# Mutational analysis of a nanobody against a thioredoxin-like protein

The target was the thioredoxin-like fold domain-containing protein from Clostridia bacterium.

Target sequence: MTKKVLIEMFTLDSAGCAPCTYAKEAVENARDEIDGEIEIVEHKIKDKAAVKLMRERGVSKIPTICINGDIVYESIIPPEDELIAEIKKRLEA

Starting nanobody, numbered sequentially: QVQLQESGGGLVQAGGSLRLSCAVSGITVSDATMYWYRQAPGKQRELVAIIEPEDWEFYADSAKGRFTISRDNTKNTVYLQMDNLKPEDTAVYYCNANDDYGDYWGQGTQVTVSS

This is the structural model for those sequences.
Amino acid sequence: MTKKVLIEMFTLDSAGCAPCTYAKEAVENARDEIDGEIEIVEHKIKDKAAVKLMRERGVSKIPTICINGDIVYESIIPPEDELIAEIKKRLEA
Amino acid sequence: QVQLQESGGGLVQAGGSLRLSCAVSGITVSDATMYWYRQAPGKQRELVAIIEPEDWEFYADSAKGRFTISRDNTKNTVYLQMDNLKPEDTAVYYCNANDDYGDYWGQGTQVTVSS
């Protein structure tokens, strides 16, 4: 039985945040390479709801990638292969 | 009608300090998510700091350790304390509020840091 993976990105509005754009591309590219149930959600910090989630999760940097609620990458854009490995690990766990 | 008015900008030497104020009317600052942004000439507007209703604070990497956001609910005012200022902090600083009904901006205050 494979598990569902939730990927949450905390980003700023696309204008002025090239790292946010790269993080989104990395996550989308990794999903496209993986057979499995993967949900991607983007939380833009201009939205009040996203700021509340940042507080609850302990997110302190942008962009941040959370996988199944865990902060995995903070202010860093992971290599696609590394991200794929992290996602597959959780799909198989 | 919601109004945000920044003040406290000016010219300061590198290493110096400024405190910006954002006086707010039409909404209660303790119920809104409050932001400071800045925009330098020829650059895109960038986030500096956030304070939200539960007093959680967020700082952009460029501000972390040097700037402090705070608020005074009795004056309905948000502050940005800026310490150890650098020439790259030179920008127009904007106060911004977001609630369930809208996104509200001040007119901005100029901060200029000389070397």

All structures, gains and losses described here were computed rather than measured.

## Step 1: W56F and N98D

Binder W56 lay against target V51, M54 and R55, while N98 grazed target K46, D47 and K48. The calculation strongly disfavored mutating them to phenylalanine and aspartate, and the starting design remained the parent. No reliable pose emerged, but the smaller ring may have covered the target helix less well.

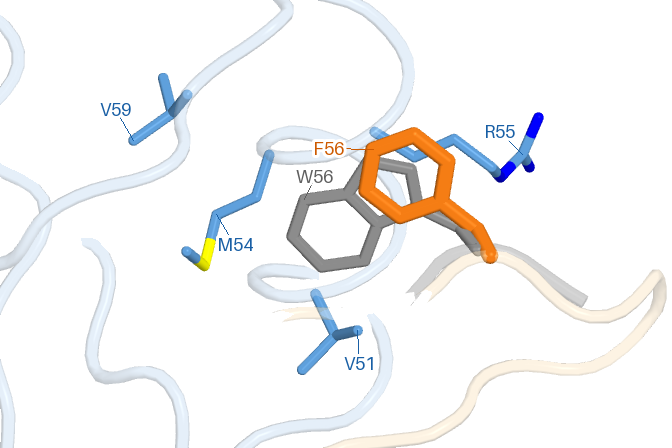
W56F on the parent's pose beside target V51, M54 and R55, with the old side chain gray, the new one orange and target residues blue. In every panel, a dashed line is a polar contact in that particular model; a bond that most other predictions lack is treated as absent in the text.

## Step 2: Y35N, I50L and D100Y

Binder Y35 hydrogen-bonded to the backbone of target I45 and K46, I50 touched target V51, and D100 brushed target K48. The three mutations gave a predicted loss. The binder's placement was uncertain; asparagine was plausibly too short to preserve the backbone bonds.

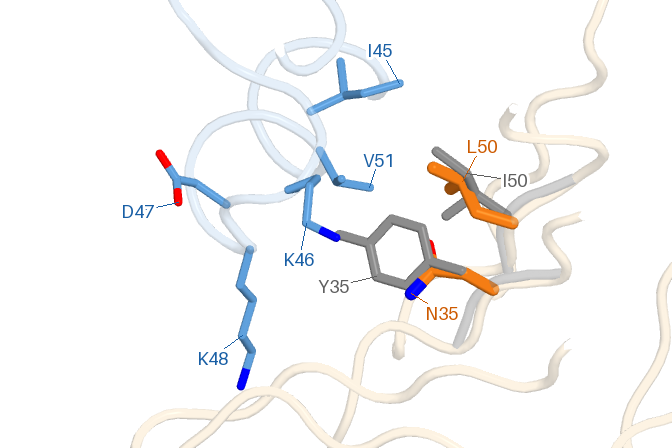
Y35N and I50L on the parent's pose, near target I45, K46 and V51.

## Step 3: Y35T and Y59E

This step replaced the backbone-bonding Y35 together with binder Y59, which had no consistent target contact. A large predicted loss followed, without a dependable pose. Both replacements of Y35 had removed its ring and reach, suggesting that these mattered.

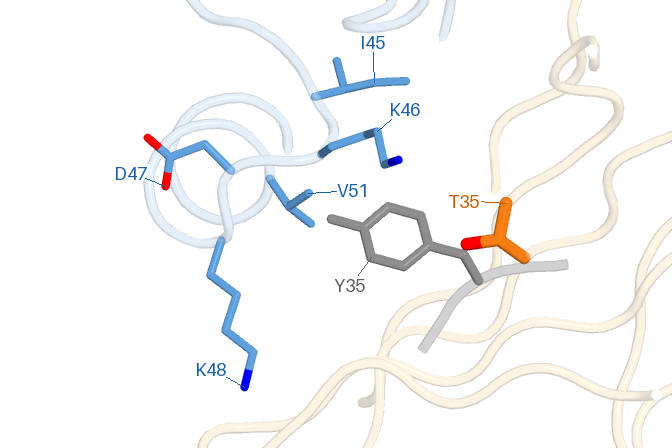
Y35T beside target I45, K46 and V51.

## Step 4: F58I and D103S

Binder F58 rested against target M54, S60, K61 and I62, and D103 formed a salt bridge with target K46. The variant was disfavored and could not be placed reliably. Removing either the flat ring or the complementary charge could have been responsible.

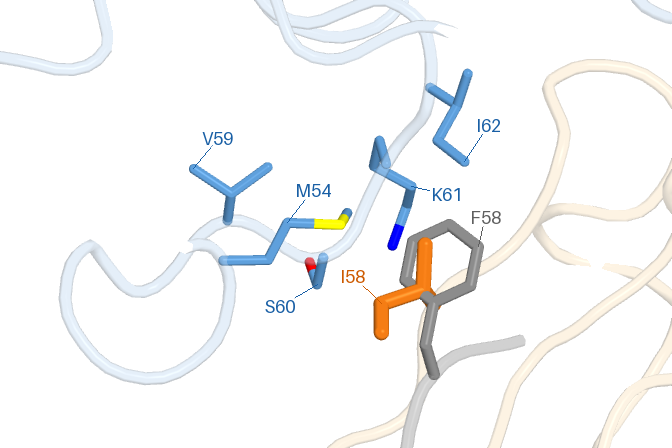
F58I among target M54, S60, K61 and I62.

## Step 5: E54D and F58W

Binder E54, which touched target R55, was shortened, and F58, between target M54 and the S60–I62 loop, was enlarged. The result was a predicted loss. The geometry remained unresolved, although tryptophan may have been too bulky for this site.

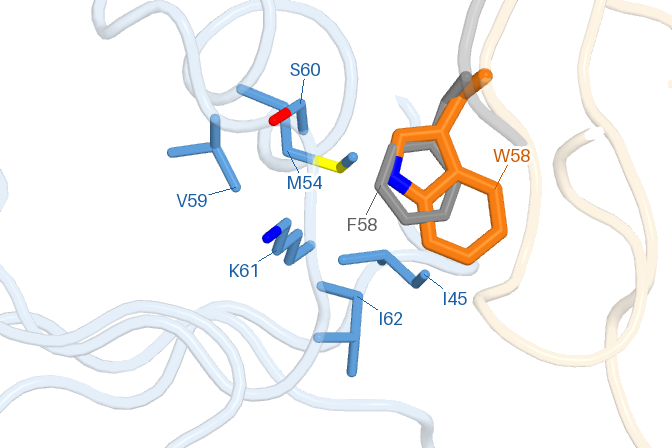
F58W near target I45, M54 and I62.

## Step 6: I50V and W56Y

Both mutated binder residues contacted target V51, and W56 also covered target M54 and R55. The calculation favored the pair, and this variant became the parent.

V50 and Y56 retained those contacts, and Y56 added a hydrogen bond to the backbone of target V59. Binder Y35 also gained packing against target V51, as did F58 against target I45. Tyrosine probably suited position 56 by combining a ring with a hydroxyl that phenylalanine lacked, although its contribution could not be separated from that of V50.

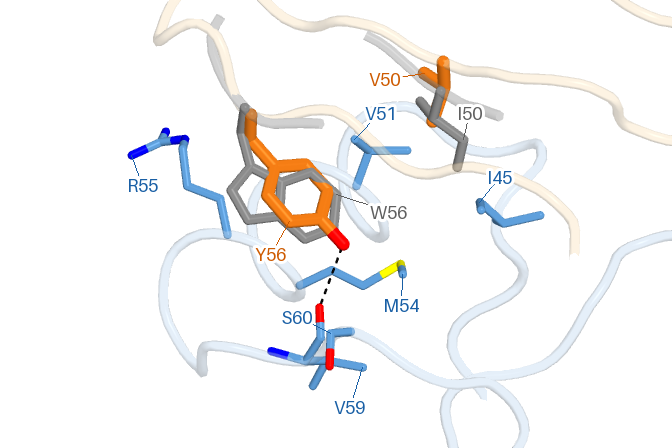
W56Y and I50V with target V51, M54, R55 and V59.

## Step 7: Y56V, D99T and D100R

In the new parent, Y56 spanned the target helix and V59, D99 grazed target K48, and D100 formed a salt bridge with that lysine. Mutating all three was strongly disfavored. No credible pose was obtained; likely liabilities were the missing ring and hydroxyl and a positive charge facing K48.

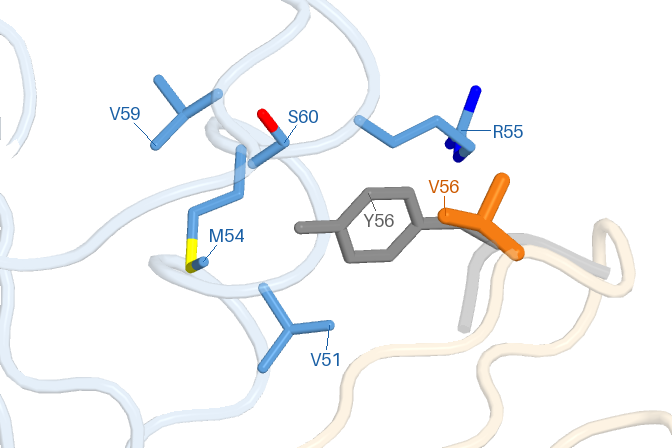
Y56V on the parent's pose, near target M54, R55 and V59.

## Step 8: Y56M and D100Y

These mutations replaced the binder's hydrogen-bond donor to target V59 and its charged partner for target K48. The predicted loss was large, and the binding mode was uncertain. Methionine could not donate that bond, nor tyrosine supply the charge, which may explain the result.

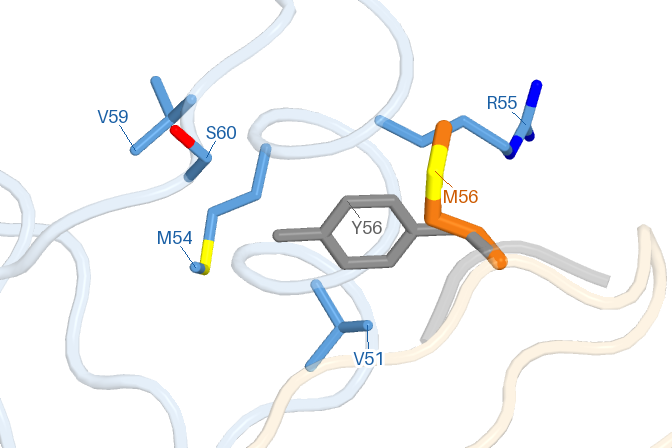
Y56M on the parent's pose, beside target V51, M54 and V59.

## Step 9: Y56M, F58L and N98I

Binder Y56 and F58 both leaned on target M54, whereas N98 made only marginal contact with target K46 and K48. The calculation strongly disfavored the combination and gave no trustworthy pose. Removing two neighboring rings may have dismantled a shared packing surface.

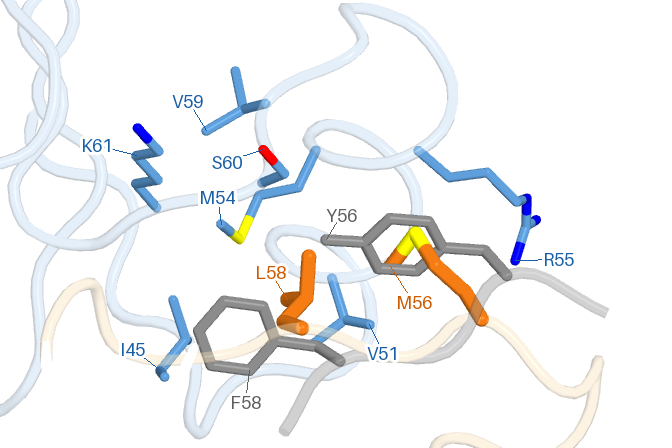
F58L and Y56M with target I45, M54, R55 and V59.

## Step 10: E52D and E54Y

Binder E52 touched target V51 and formed a salt bridge with target R55, which E54 also contacted. The mutations produced a predicted gain and were carried forward.

D52 kept the salt bridge and packed against R55 rather than V51, while Y54 also lay against R55. One interpretation is that a single short acid satisfied the arginine's charge, leaving position 54 free to offer an aromatic face. Neither mutation was examined alone.

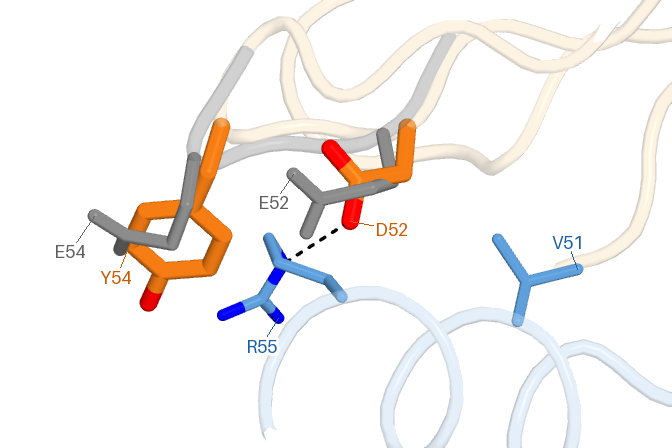
E52D and E54Y beside target V51 and R55.

## Step 11: T33V, E57R and N98L

Binder T33 contacted target K48 and V51, N98 now rested against target K48, and E57 had no persistent partner on the target. This variant was favored and became the parent.

V33 kept both contacts, L98 extended across target K46, D47 and K48, and R57 remained without a steady contact. Binder Y35 lost its bond to the target K46 backbone and its contact with V51, and binder Y37 stopped packing against K46. Better nonpolar coverage of the target's valine and lysine carbon chains may have outweighed these losses, though an indirect effect of R57 was also possible.

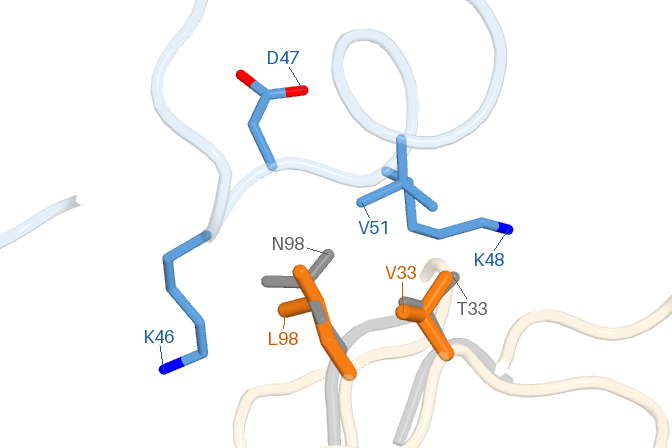
N98L and T33V with target K46, D47, K48 and V51.

## Step 12: D52N and D100R

Binder D52 and D100 formed salt bridges with target R55 and K48, respectively. Neutralizing one and reversing the other brought a large predicted loss. Although no pose was well defined, the outcome was consistent with a preference for acids opposite these basic residues.

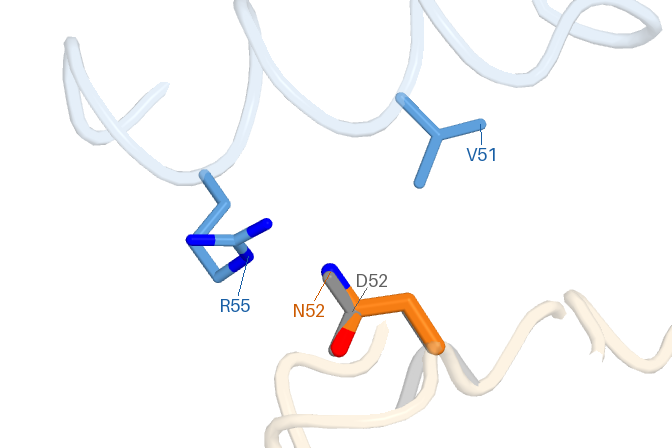
D52N on the parent's pose, near target V51 and R55.

## Step 13: V33I and D100Y

Binder V33 sat against target K48 and V51, while D100 paired with the charge of K48. The mutations were strongly disfavored, leaving no reliable complex. The missing acid was a plausible cause, as was crowding by the larger isoleucine.

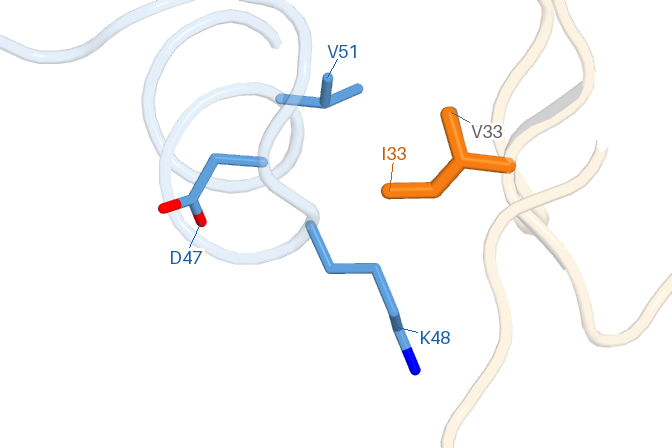
V33I on the parent's pose, beside target D47, K48 and V51.

## Step 14: Y54N and L98R

Binder Y54 lay against target R55, and L98 covered target K46, D47 and K48. The calculation returned a large loss.

N54 still contacted R55 and added a hydrogen bond to it, but R98 only skimmed the residues that leucine had covered. Target K46 lost its hydrogen bond with binder N96 and its salt bridge with D103, although its backbone bond with Y35 returned. Arginine near two lysines probably disturbed this network, and removing the Y54 ring may have contributed.

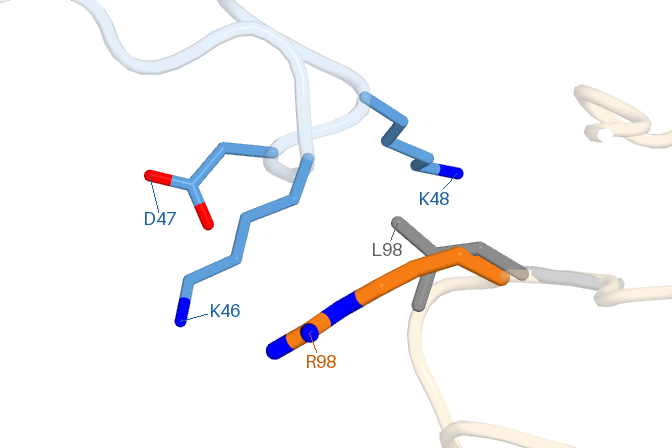
L98R beside target K46, D47 and K48.

## Step 15: F58L, L98F and D99A

Binder F58 contacted target I45, M54 and S60–I62, L98 lay along target K46–K48, and D99 brushed target K48. The variant was strongly disfavored. With no dependable pose, the cause was unclear, but leucine may have underfilled one site while phenylalanine crowded the other.

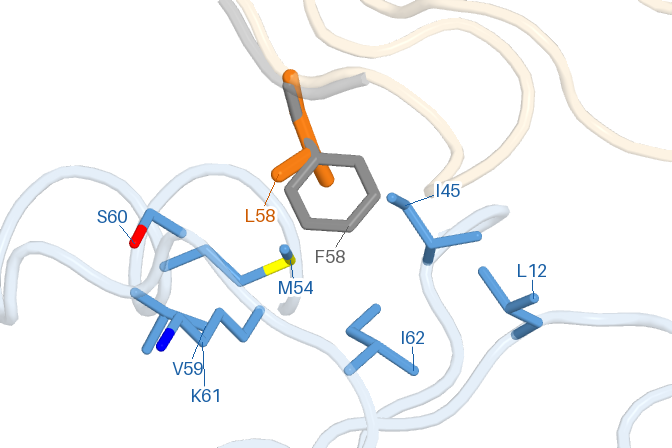
F58L on the parent's pose, among target I45, M54 and I62.

## Step 16: Y56Q and D99S

Binder Y56 covered target V51, M54 and R55 and bonded to the V59 backbone, whereas D99 scarcely reached target K48. A large predicted loss resulted, and the binder's position was uncertain. Glutamine could donate a hydrogen bond but probably could not replace the ring's packing.

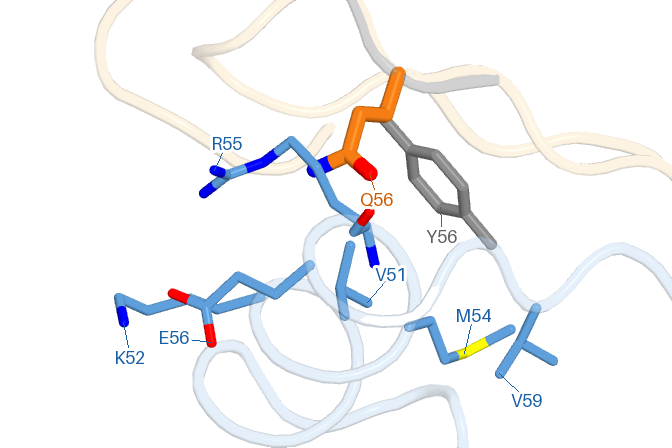
Y56Q on the parent's pose, near target V51, M54, R55 and V59.

## Final design and target preferences

The best design arose in step 11 and carried T33V, I50V, E52D, E54Y, W56Y, E57R and N98L. It showed a large predicted gain over the start, with an interface modelled at moderate confidence.

Final sequence: QVQLQESGGGLVQAGGSLRLSCAVSGITVSDAVMYWYRQAPGKQRELVAVIDPYDYRFYADSAKGRFTISRDNTKNTVYLQMDNLKPEDTAVYYCNALDDYGDYWGQGTQVTVSS

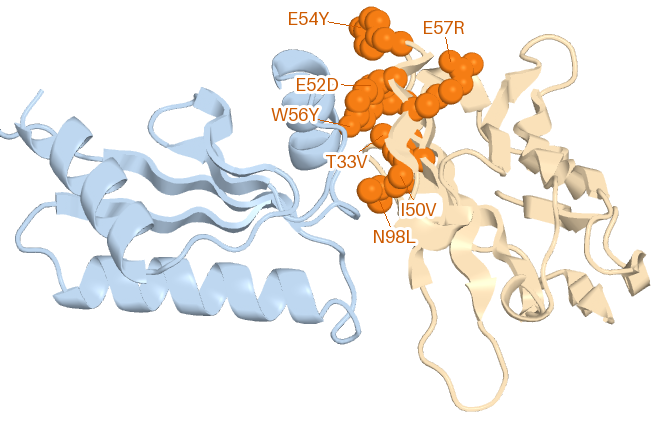
The final complex, with the target pale blue, the binder pale orange and side chains differing from the start as orange spheres.

Because mutations were always combined, preferences at individual positions remained inferences. The predictions favored an aromatic CDR2 surface: Y54 against target R55, Y56 covering the helix while bonding to the target V59 backbone, and F58 among target I45, M54 and S60–I62. They also favored modest aliphatic side chains, with V33 against target K48 and V51, V50 against target I45, and L98 along target K46–K48.

Around this packing, the favored design paired binder acids D52, D100 and D103 with target R55, K48 and K46, respectively, and kept Y35 bonded to the target I45 backbone. Binder Y37, Q44, K64 and N96 supplied further hydrogen bonds but were never varied.

The predictions argued against combinations that shortened binder Y35, removed the ring at 56, resized F58, neutralized or reversed the salt-bridging acids, or placed arginine beside the target's lysines.